Reading a nanobody interface with a TusA family sulfurtransferase

The starting design is a nanobody (VHH) of 126 residues, modelled against a TusA family sulfurtransferase from Colwelliaceae. The structures and binding effects described here come from computation, not from experiment.

Target: MKKHLEYDATAEKCPVPLVQTKLLIRQLESGQALKVLLTDPGSIQDIPKFLTMKGIRFELNKYRQNIVELTLWGN

Starting design: EVQLVESGGGLVQAGDSLRLSCTASGRTLRILFMAWFRQAPGKEREFVSVILLSDGLSDYADSVRGRFSISADSAKNTVYLQMNSLKPEDTAVYYCAVNLLDERTNRINGFGSDHWGQGTQVTVSS

Computed backbone of the complex, before any changes:
């Protein structure tokens, strides 16, 4: 089983979560998931906008109170 | 535990250049990212630049894009920041930071959860 990569960005503020997510996508193997944990409101808004613009599929879920989990997959 | 040692700061005039360096050390390290942050008096620490050690891909805060260049020697766990066309607004203590990959869990913690060193002072006079 291929392990997903997890990036805990809950202590980060914009623009760091977006910047690192963009770079981490480049490291994913085909079909490998990246899960990003977010609390920063700007990042929760901006990362989905970026992924939509790039045509990258993603899912958003509540992980815990005030933490959002964003999942995306490598091509 | 990771230890970070920044160096290369100083007092310079507007328009000058400086080159900062930072070496990360500790027990077995899998460093994915190295980054620079800065903090001016009375302000929050802000992102400056980041580099992904595996392929050298990098990014910058808009305020420094085109003037600063980040590079790394991944064999030495060392990151550099070439700062050109310095402005008084660049005056700050500069800190480096790393993200480590936990290979057991494939988890990366953000920079904000890490230890911060003393940093290196950069002062740009008019």
């Amino acid at each position: 089983m291929k392990k997903h990569l997890e990036y805990d960005a809950t202590a980060e503020k914009c623009p760091v979560p977006l910047v690192q997510t963009k770079l981490l996508i480049r490291q994913l193997e085909s079909g490998q998931a990246l899960k990003v944990l977010l609390t920063d409101p700007g990042s929760i808004q901006d990362i989905p906008k970026f992924l939509t613009m790039k045509g990258i599929r993603f899912e958003l879920n509540k992980y815990r109170q005030n933490i959002v989990e964003l999942t995306l997959w490598g091509n | 535990e990771v230890q970070l040692v920044e160096s290369g700061g100083g007092l310079v005039q507007a328009g000058d250049s400086l080159r900062l360096s930072c070496t990360a050390s500790g027990r077995t390290l899998r460093i994915l990212f190295m980054a620079w942050f800065r903090q001016a008096p009375g302000k929050e620490r802000e992102f400056v630049s980041v580099i992904l050690l595996s392929d050298g891909l990098s990014d910058y805060a808009d305020s420094v894009r085109g003037r600063f260049s980040i590079s790394a020697d991944s064999a030495k766990n060392t990151v550099y920041l070439q700062m050109n066309s310095l402005k008084p607004e660049d005056t700050a203590v500069y800190y480096c930071a790393v993200n480590l990959l936990d290979e057991r869990t494939n988890r990366i913690n953000g920079f904000g959860s890490d230890h911060w060193g003393q940093g290196t002072q950069v002062t740009v006079s008019s």

Residues are numbered sequentially along each chain, not by an antibody scheme. The binder's CDR3 runs alongside a target strand, pairing backbone to backbone with Glu6 and Asp8. Phe33 of CDR1, several CDR2 residues and the framework's Phe37 and Phe47 cover the target's helical surface from Val16 to Gln27, while framework Glu44 forms a salt bridge with the target's Lys13. Each trial makes substitutions in the binder and is compared with the reference, the best design up to that point.

1. Q: What does Leu57Glu in CDR2 do? A: It ranks about level with the reference, which stays. The leucine lies against the target's Leu23 and Arg26. Glutamate gives up Leu23 but forms a salt bridge with Arg26, so a charge pair may simply offset a lost hydrophobic contact.

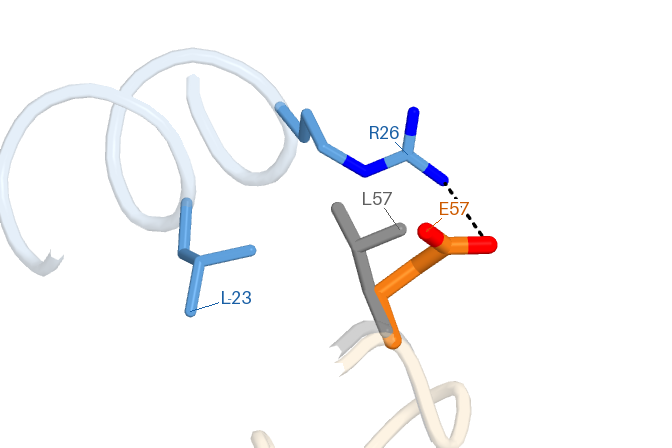
Leu57Glu near the target's Leu23 and Arg26, with the old side chain gray, the new one orange and target residues blue. Each close-up shows one of several predicted models, with close polar atoms joined by dashes; the text follows the consensus of the predictions, so the two can differ.

2. Q: How does Ile108Trp in CDR3 fare? A: It is predicted to diminish binding greatly and is dropped. Isoleucine nestles against the target's Leu5 and Leu24 while its backbone pairs with Glu6 and Asp8. The variant cannot be placed reliably on the target, possibly because an indole ring is too large for that space.

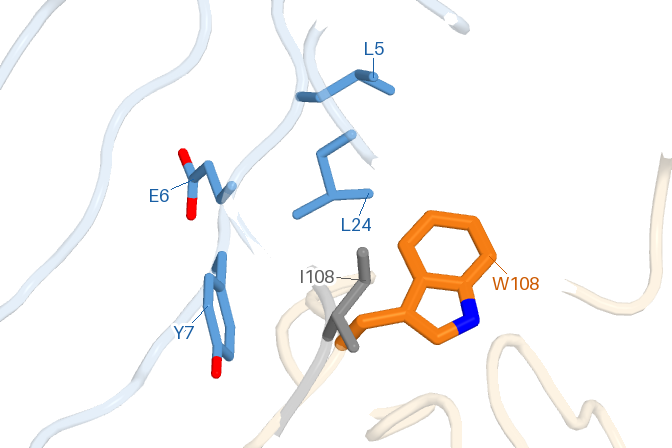
Ile108Trp with the target's Leu5, Glu6, Tyr7 and Leu24.

3. Q: What follows from Leu52Tyr in CDR2 with Asn109Lys in CDR3? A: The pair scores far below the reference and is discarded. Leu52 rests on the target's Leu23 and Gln27, whereas Asn109 only grazes Asp8. The variant's position is uncertain; crowding by tyrosine is plausible, but neither substitution is tested alone.

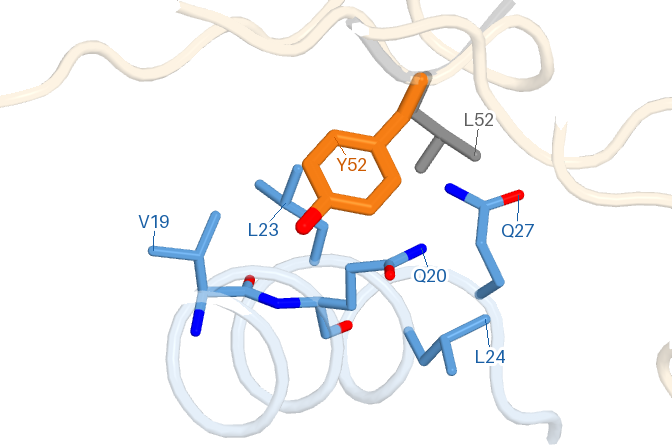
Leu52Tyr, laid onto the reference's pose, with the target's Val19, Gln20, Leu23, Leu24 and Gln27.

4. Q: What is the effect of Asp59Ser in CDR2? A: Predicted binding is essentially unchanged, and the reference stands. Aspartate leans on the target's Val19, which the shorter serine hardly reaches. That contact, between a charged group and a hydrocarbon, probably contributes little.

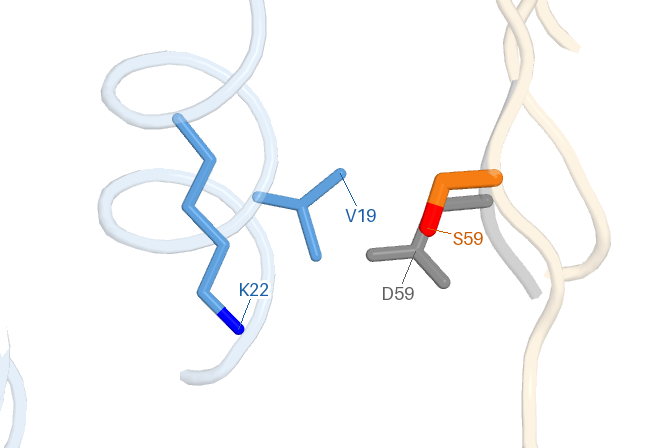
Asp59Ser with the target's Val19 and Lys22.

5. Q: How do Leu101Met and Arg104Met, both in CDR3, compare? A: They come out even in the prediction and are not kept. Met101 settles against the target's Leu5, which leucine only brushes, while position 104 loses its backbone hydrogen bond to Lys3. The changes may cancel, or both may be minor.

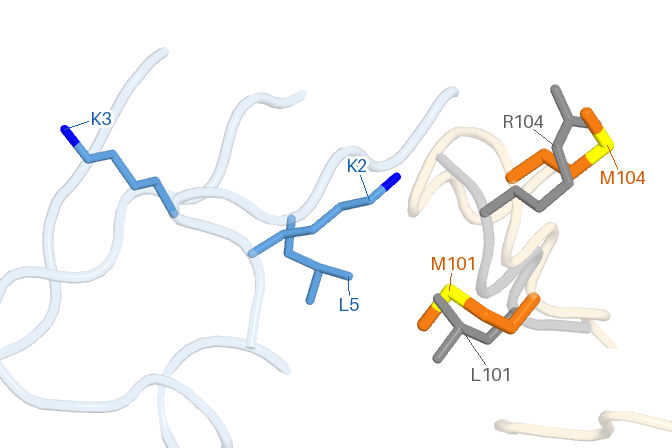
Arg104Met and Leu101Met with the target's Lys2, Lys3 and Leu5.

6. Q: What happens with Phe111Ser in CDR3? A: The variant is expected to be a weaker binder, so phenylalanine stays. Phe111 touches the target's Glu12, Val16 and Gln20, and its backbone hydrogen-bonds to Glu12. Serine retains only a faint touch on Glu12, suggesting that this spot needs a sizeable nonpolar side chain.

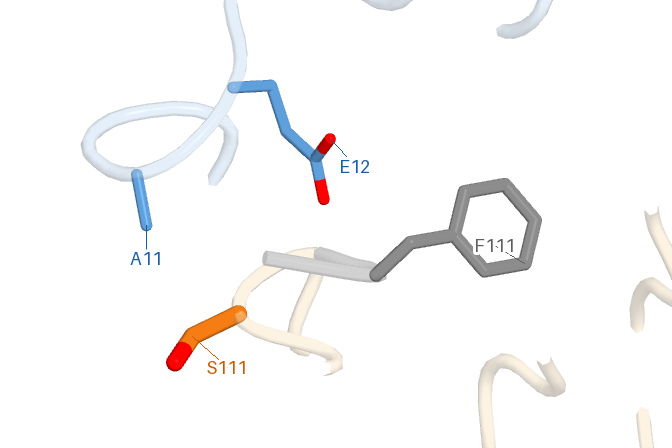
Phe111Ser, with the old binder laid onto the new pose, beside the target's Ala11 and Glu12.

7. Q: What comes of Thr28Gly in CDR1 with Asp114Gly in CDR3? A: Together they are predicted to boost binding greatly, and the variant becomes the reference. Neither position holds a lasting contact with the target, before or after. Elsewhere, the binder's Phe47 gains the target's Pro15, and Phe111 no longer rests against Glu12. These shifts do not explain so large a gain; glycine might let the loops settle differently.

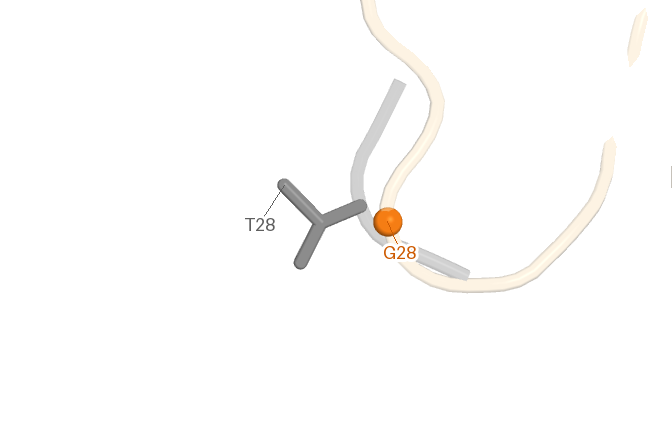
Thr28Gly, with no target residue close enough to be drawn.

8. Q: How does Ser54Phe in CDR2 do alongside Leu101Asp and Gly112Arg in CDR3? A: The set ranks worse and is left behind. Phe54 loses serine's hydrogen bond to the target's Gln27, Asp101 no longer brushes Leu5, and the binder's Leu57 slips off Leu23. Arg112 keeps the backbone bond to Glu12 and adds contact with Ala11 and Glu12. The losses may outweigh that addition, though no single cause is isolated.

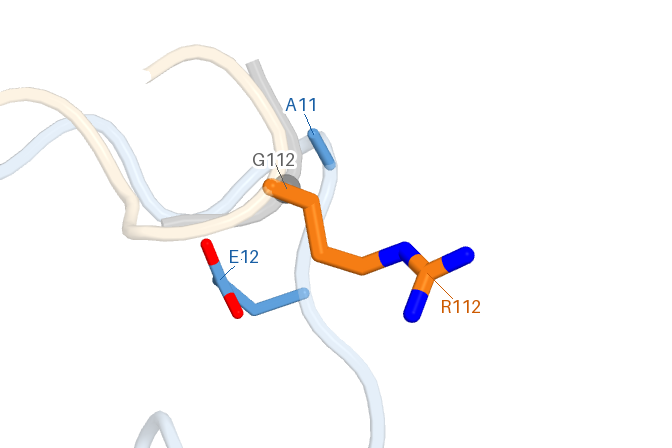
Gly112Arg with the target's Ala11 and Glu12.

9. Q: What about Ser54Leu in CDR2 with Asn99Phe and Ile108Ala in CDR3? A: This design comes out far behind in the prediction and is set aside. It has no dependable placement on the target. The new side chains cannot make the hydrogen bonds of Ser54 to the target's Gln27 or Asn99 to Gln20, and alanine removes most of the bulk at 108. Any of these could be responsible.

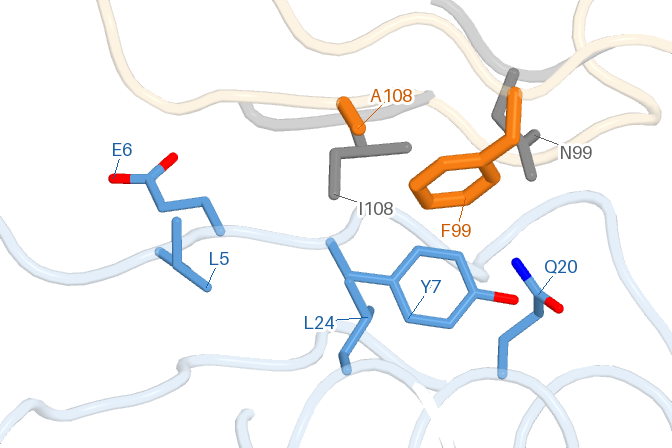
Ile108Ala and Asn99Phe with the target's Leu5, Glu6, Tyr7, Gln20 and Leu24.

10. Q: Where do Arg30Asn in CDR1, Leu57Ser in CDR2 and Gly112Ser in CDR3 leave the design? A: It scores above the reference and replaces it, carrying all three forward. Ser112 keeps the backbone bond to the target's Glu12 and adds hydrogen bonds to Glu12 and the Ala11 backbone. Ser57 retains Arg26 but releases Leu23, which the binder's Leu52 contacts, and position 30 stays clear of the target. The small hydroxyl at 112 is a plausible source of the gain, but it is not tested separately.

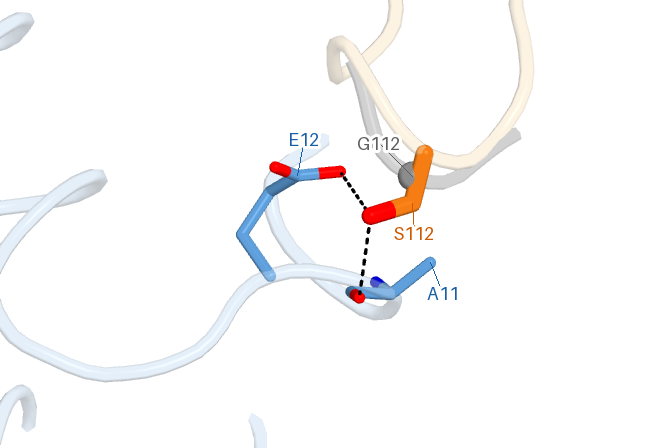
Gly112Ser with the target's Ala11 and Glu12.

11. Q: What do Glu103Asp, Asn106Gly and Asn109Thr do in CDR3? A: They are predicted to diminish binding, and the reference holds. Gly106 still pairs with the backbone of the target's Glu6, but loses asparagine's hydrogen bonds to the Lys3 and His4 backbone and its contact with Leu5. Position 103 remains away from the target and 109 still skims Asp8, making the missing side chain at 106 the likeliest cause.

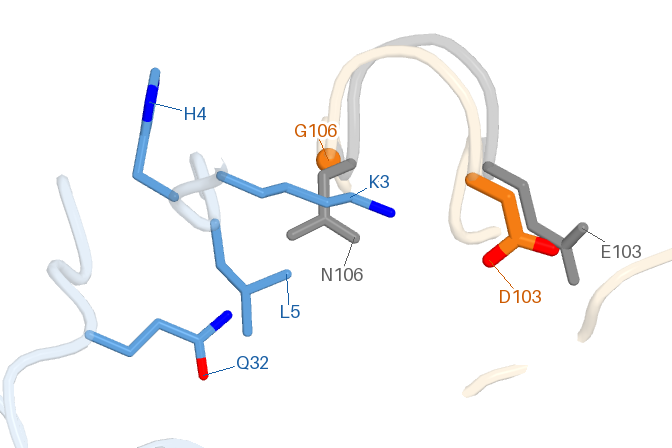
Asn106Gly and Glu103Asp with the target's Lys3, His4, Leu5 and Gln32.

12. Q: How do Arg104Pro and Asn109His in CDR3 turn out? A: The variant scores on a par with the reference and is not adopted. Pro104 preserves the backbone hydrogen bond to the target's Lys3, and His109 grazes Asp8 as asparagine does. Neither original side chain appears to carry much of the interface.

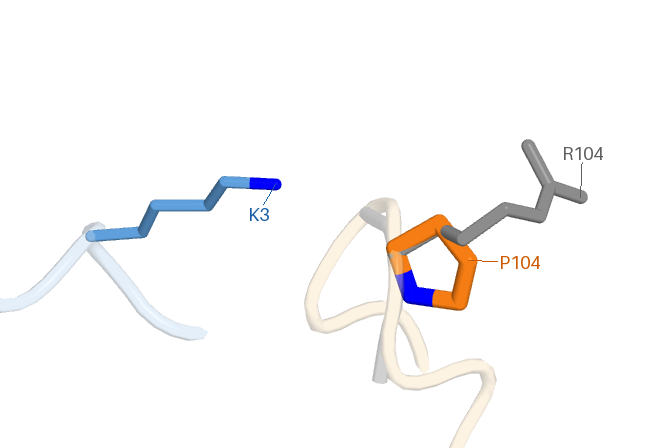
Arg104Pro with the target's Lys3.

13. Q: What results from Leu52Pro and Ser58Lys in CDR2 with Phe111Tyr in CDR3? A: The combination ranks worse and goes no further. Tyr111 keeps phenylalanine's contacts and adds a hydrogen bond to the target's Gln20. However, Pro52 loses Leu23 and scarcely reaches Gln27, Lys58 makes no lasting contact, and the binder's Asp55 loses its bond to Gln27. A disturbed CDR2 may be masking whatever tyrosine offers.

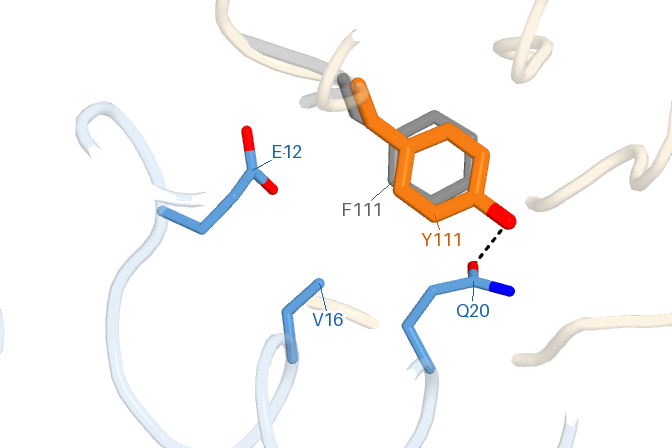
Phe111Tyr with the target's Glu12, Val16 and Gln20.

14. Q: What does Asn99Ser in CDR3 do? A: The variant is expected to be a stronger binder and becomes the reference. Serine hydrogen-bonds to the target's Gln20, just as asparagine does. The binder's Phe47 regains Pro15, lost in trial 10, and Val50 meets Val19, although Ser112 loses its bond to Ala11 and Arg107 lies less closely against Glu6. A shorter polar side chain may keep the bond while letting the hydrophobic surfaces close up.

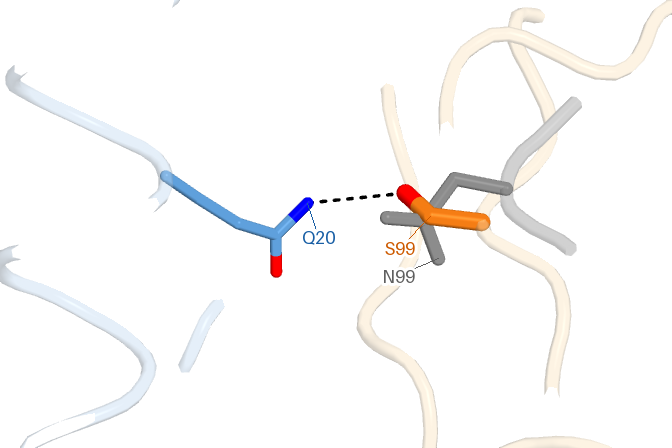
Asn99Ser with the target's Gln20.

15. Q: How does Phe33Val in CDR1 fare with Ile108Thr in CDR3? A: The pair scores far below the reference and is rejected. Val33 keeps the target's Leu23 but loses Gln20 and Leu24. Thr108 maintains the backbone pairing and contact with Tyr7, yet also loses Leu24. CDR2 picks up contacts with Leu23 and Arg26 while losing Asp55's bond to Gln27. Uncovering Leu24 from both sides probably costs the most, though the blame cannot be divided.

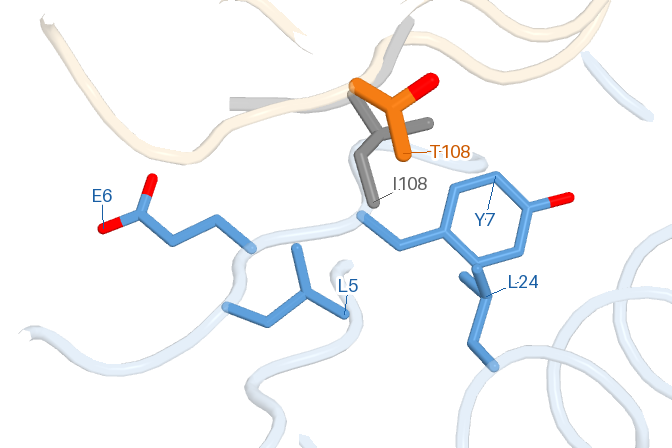
Ile108Thr with the target's Leu5, Glu6, Tyr7 and Leu24.

16. Q: What follows from Ser57Gly and Asp59Ser in CDR2 with Phe111Leu in CDR3? A: The prediction shows little difference, so the reference remains. Position 57 still only skims the target's Leu23 and Arg26, and Ser59 touches Val19. Leu111 loses Val16 but keeps Gln20 and the backbone bond to Glu12. Unlike serine in trial 6, leucine seems large enough to stand in for the ring.

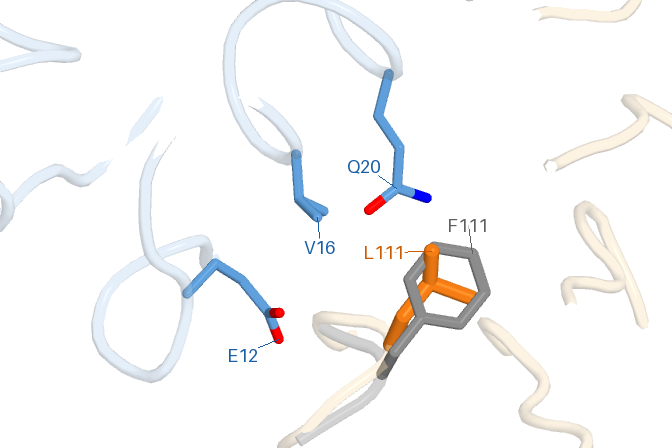
Phe111Leu with the target's Glu12, Val16 and Gln20.

17. Q: What is the effect of Ser58Gly and Asp59Ile in CDR2? A: The variant ranks about the same and is not carried forward. Gly58 loses a slight touch on the target's Leu23, while Ile59 extends from Val19 to Lys22 and Leu23. More contact need not mean better predicted binding, and the contacts do not show why it fails to help here.

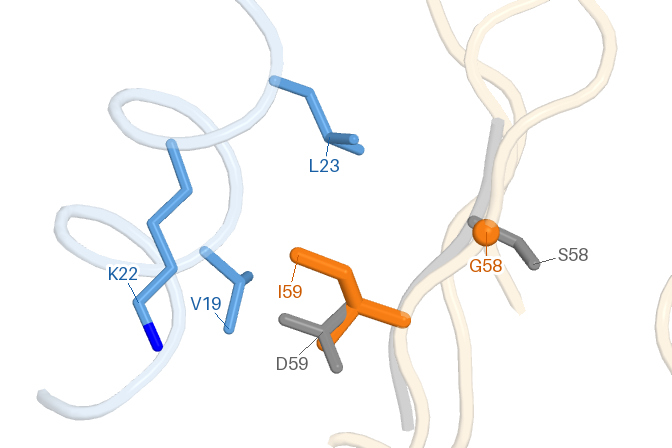
Asp59Ile and Ser58Gly with the target's Val19, Lys22 and Leu23.

The best design is the one from trial 14, carrying Thr28Gly, Arg30Asn, Leu57Ser, Asn99Ser, Gly112Ser and Asp114Gly. It ranks far better than the start, and its interface is predicted with confidence.

Final design: EVQLVESGGGLVQAGDSLRLSCTASGRGLNILFMAWFRQAPGKEREFVSVILLSDGSSDYADSVRGRFSISADSAKNTVYLQMNSLKPEDTAVYYCAVSLLDERTNRINGFSSGHWGQGTQVTVSS

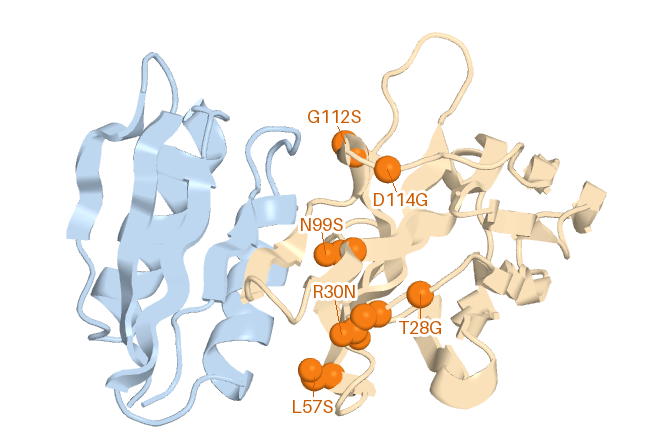
The whole final complex, with the target pale blue, the binder pale orange and the side chains that differ from the start as orange spheres.

What, then, does this target want? The predictions favor a CDR3 that pairs with the backbone of the target's Glu6 and Asp8, with the binder's Asn106 beside Leu5 and Arg107 bridging both acids. They favor hydrophobic cover for the target's helical surface: Phe33 and Ile108 around Leu24, Leu52 on Leu23, the framework phenylalanines on Val16, and a large nonpolar residue at 111 beside Gln20. Small polar side chains suit the target's polar groups, with Ser99 at Gln20, Ser112 at Glu12, and Ser54 and Asp55 at Gln27.

Binder positions 57, 59 and 104 tolerate varied chemistry, and the glycines at 28 and 114 are favored as a pair despite lying off the interface. The predictions argue against tryptophan at 108 and serine at 111. Less directly, since those substitutions come in groups, they also discourage shrinking 33, 106 or 108, replacing Leu52, and putting bulky hydrophobic residues at 54 or 99.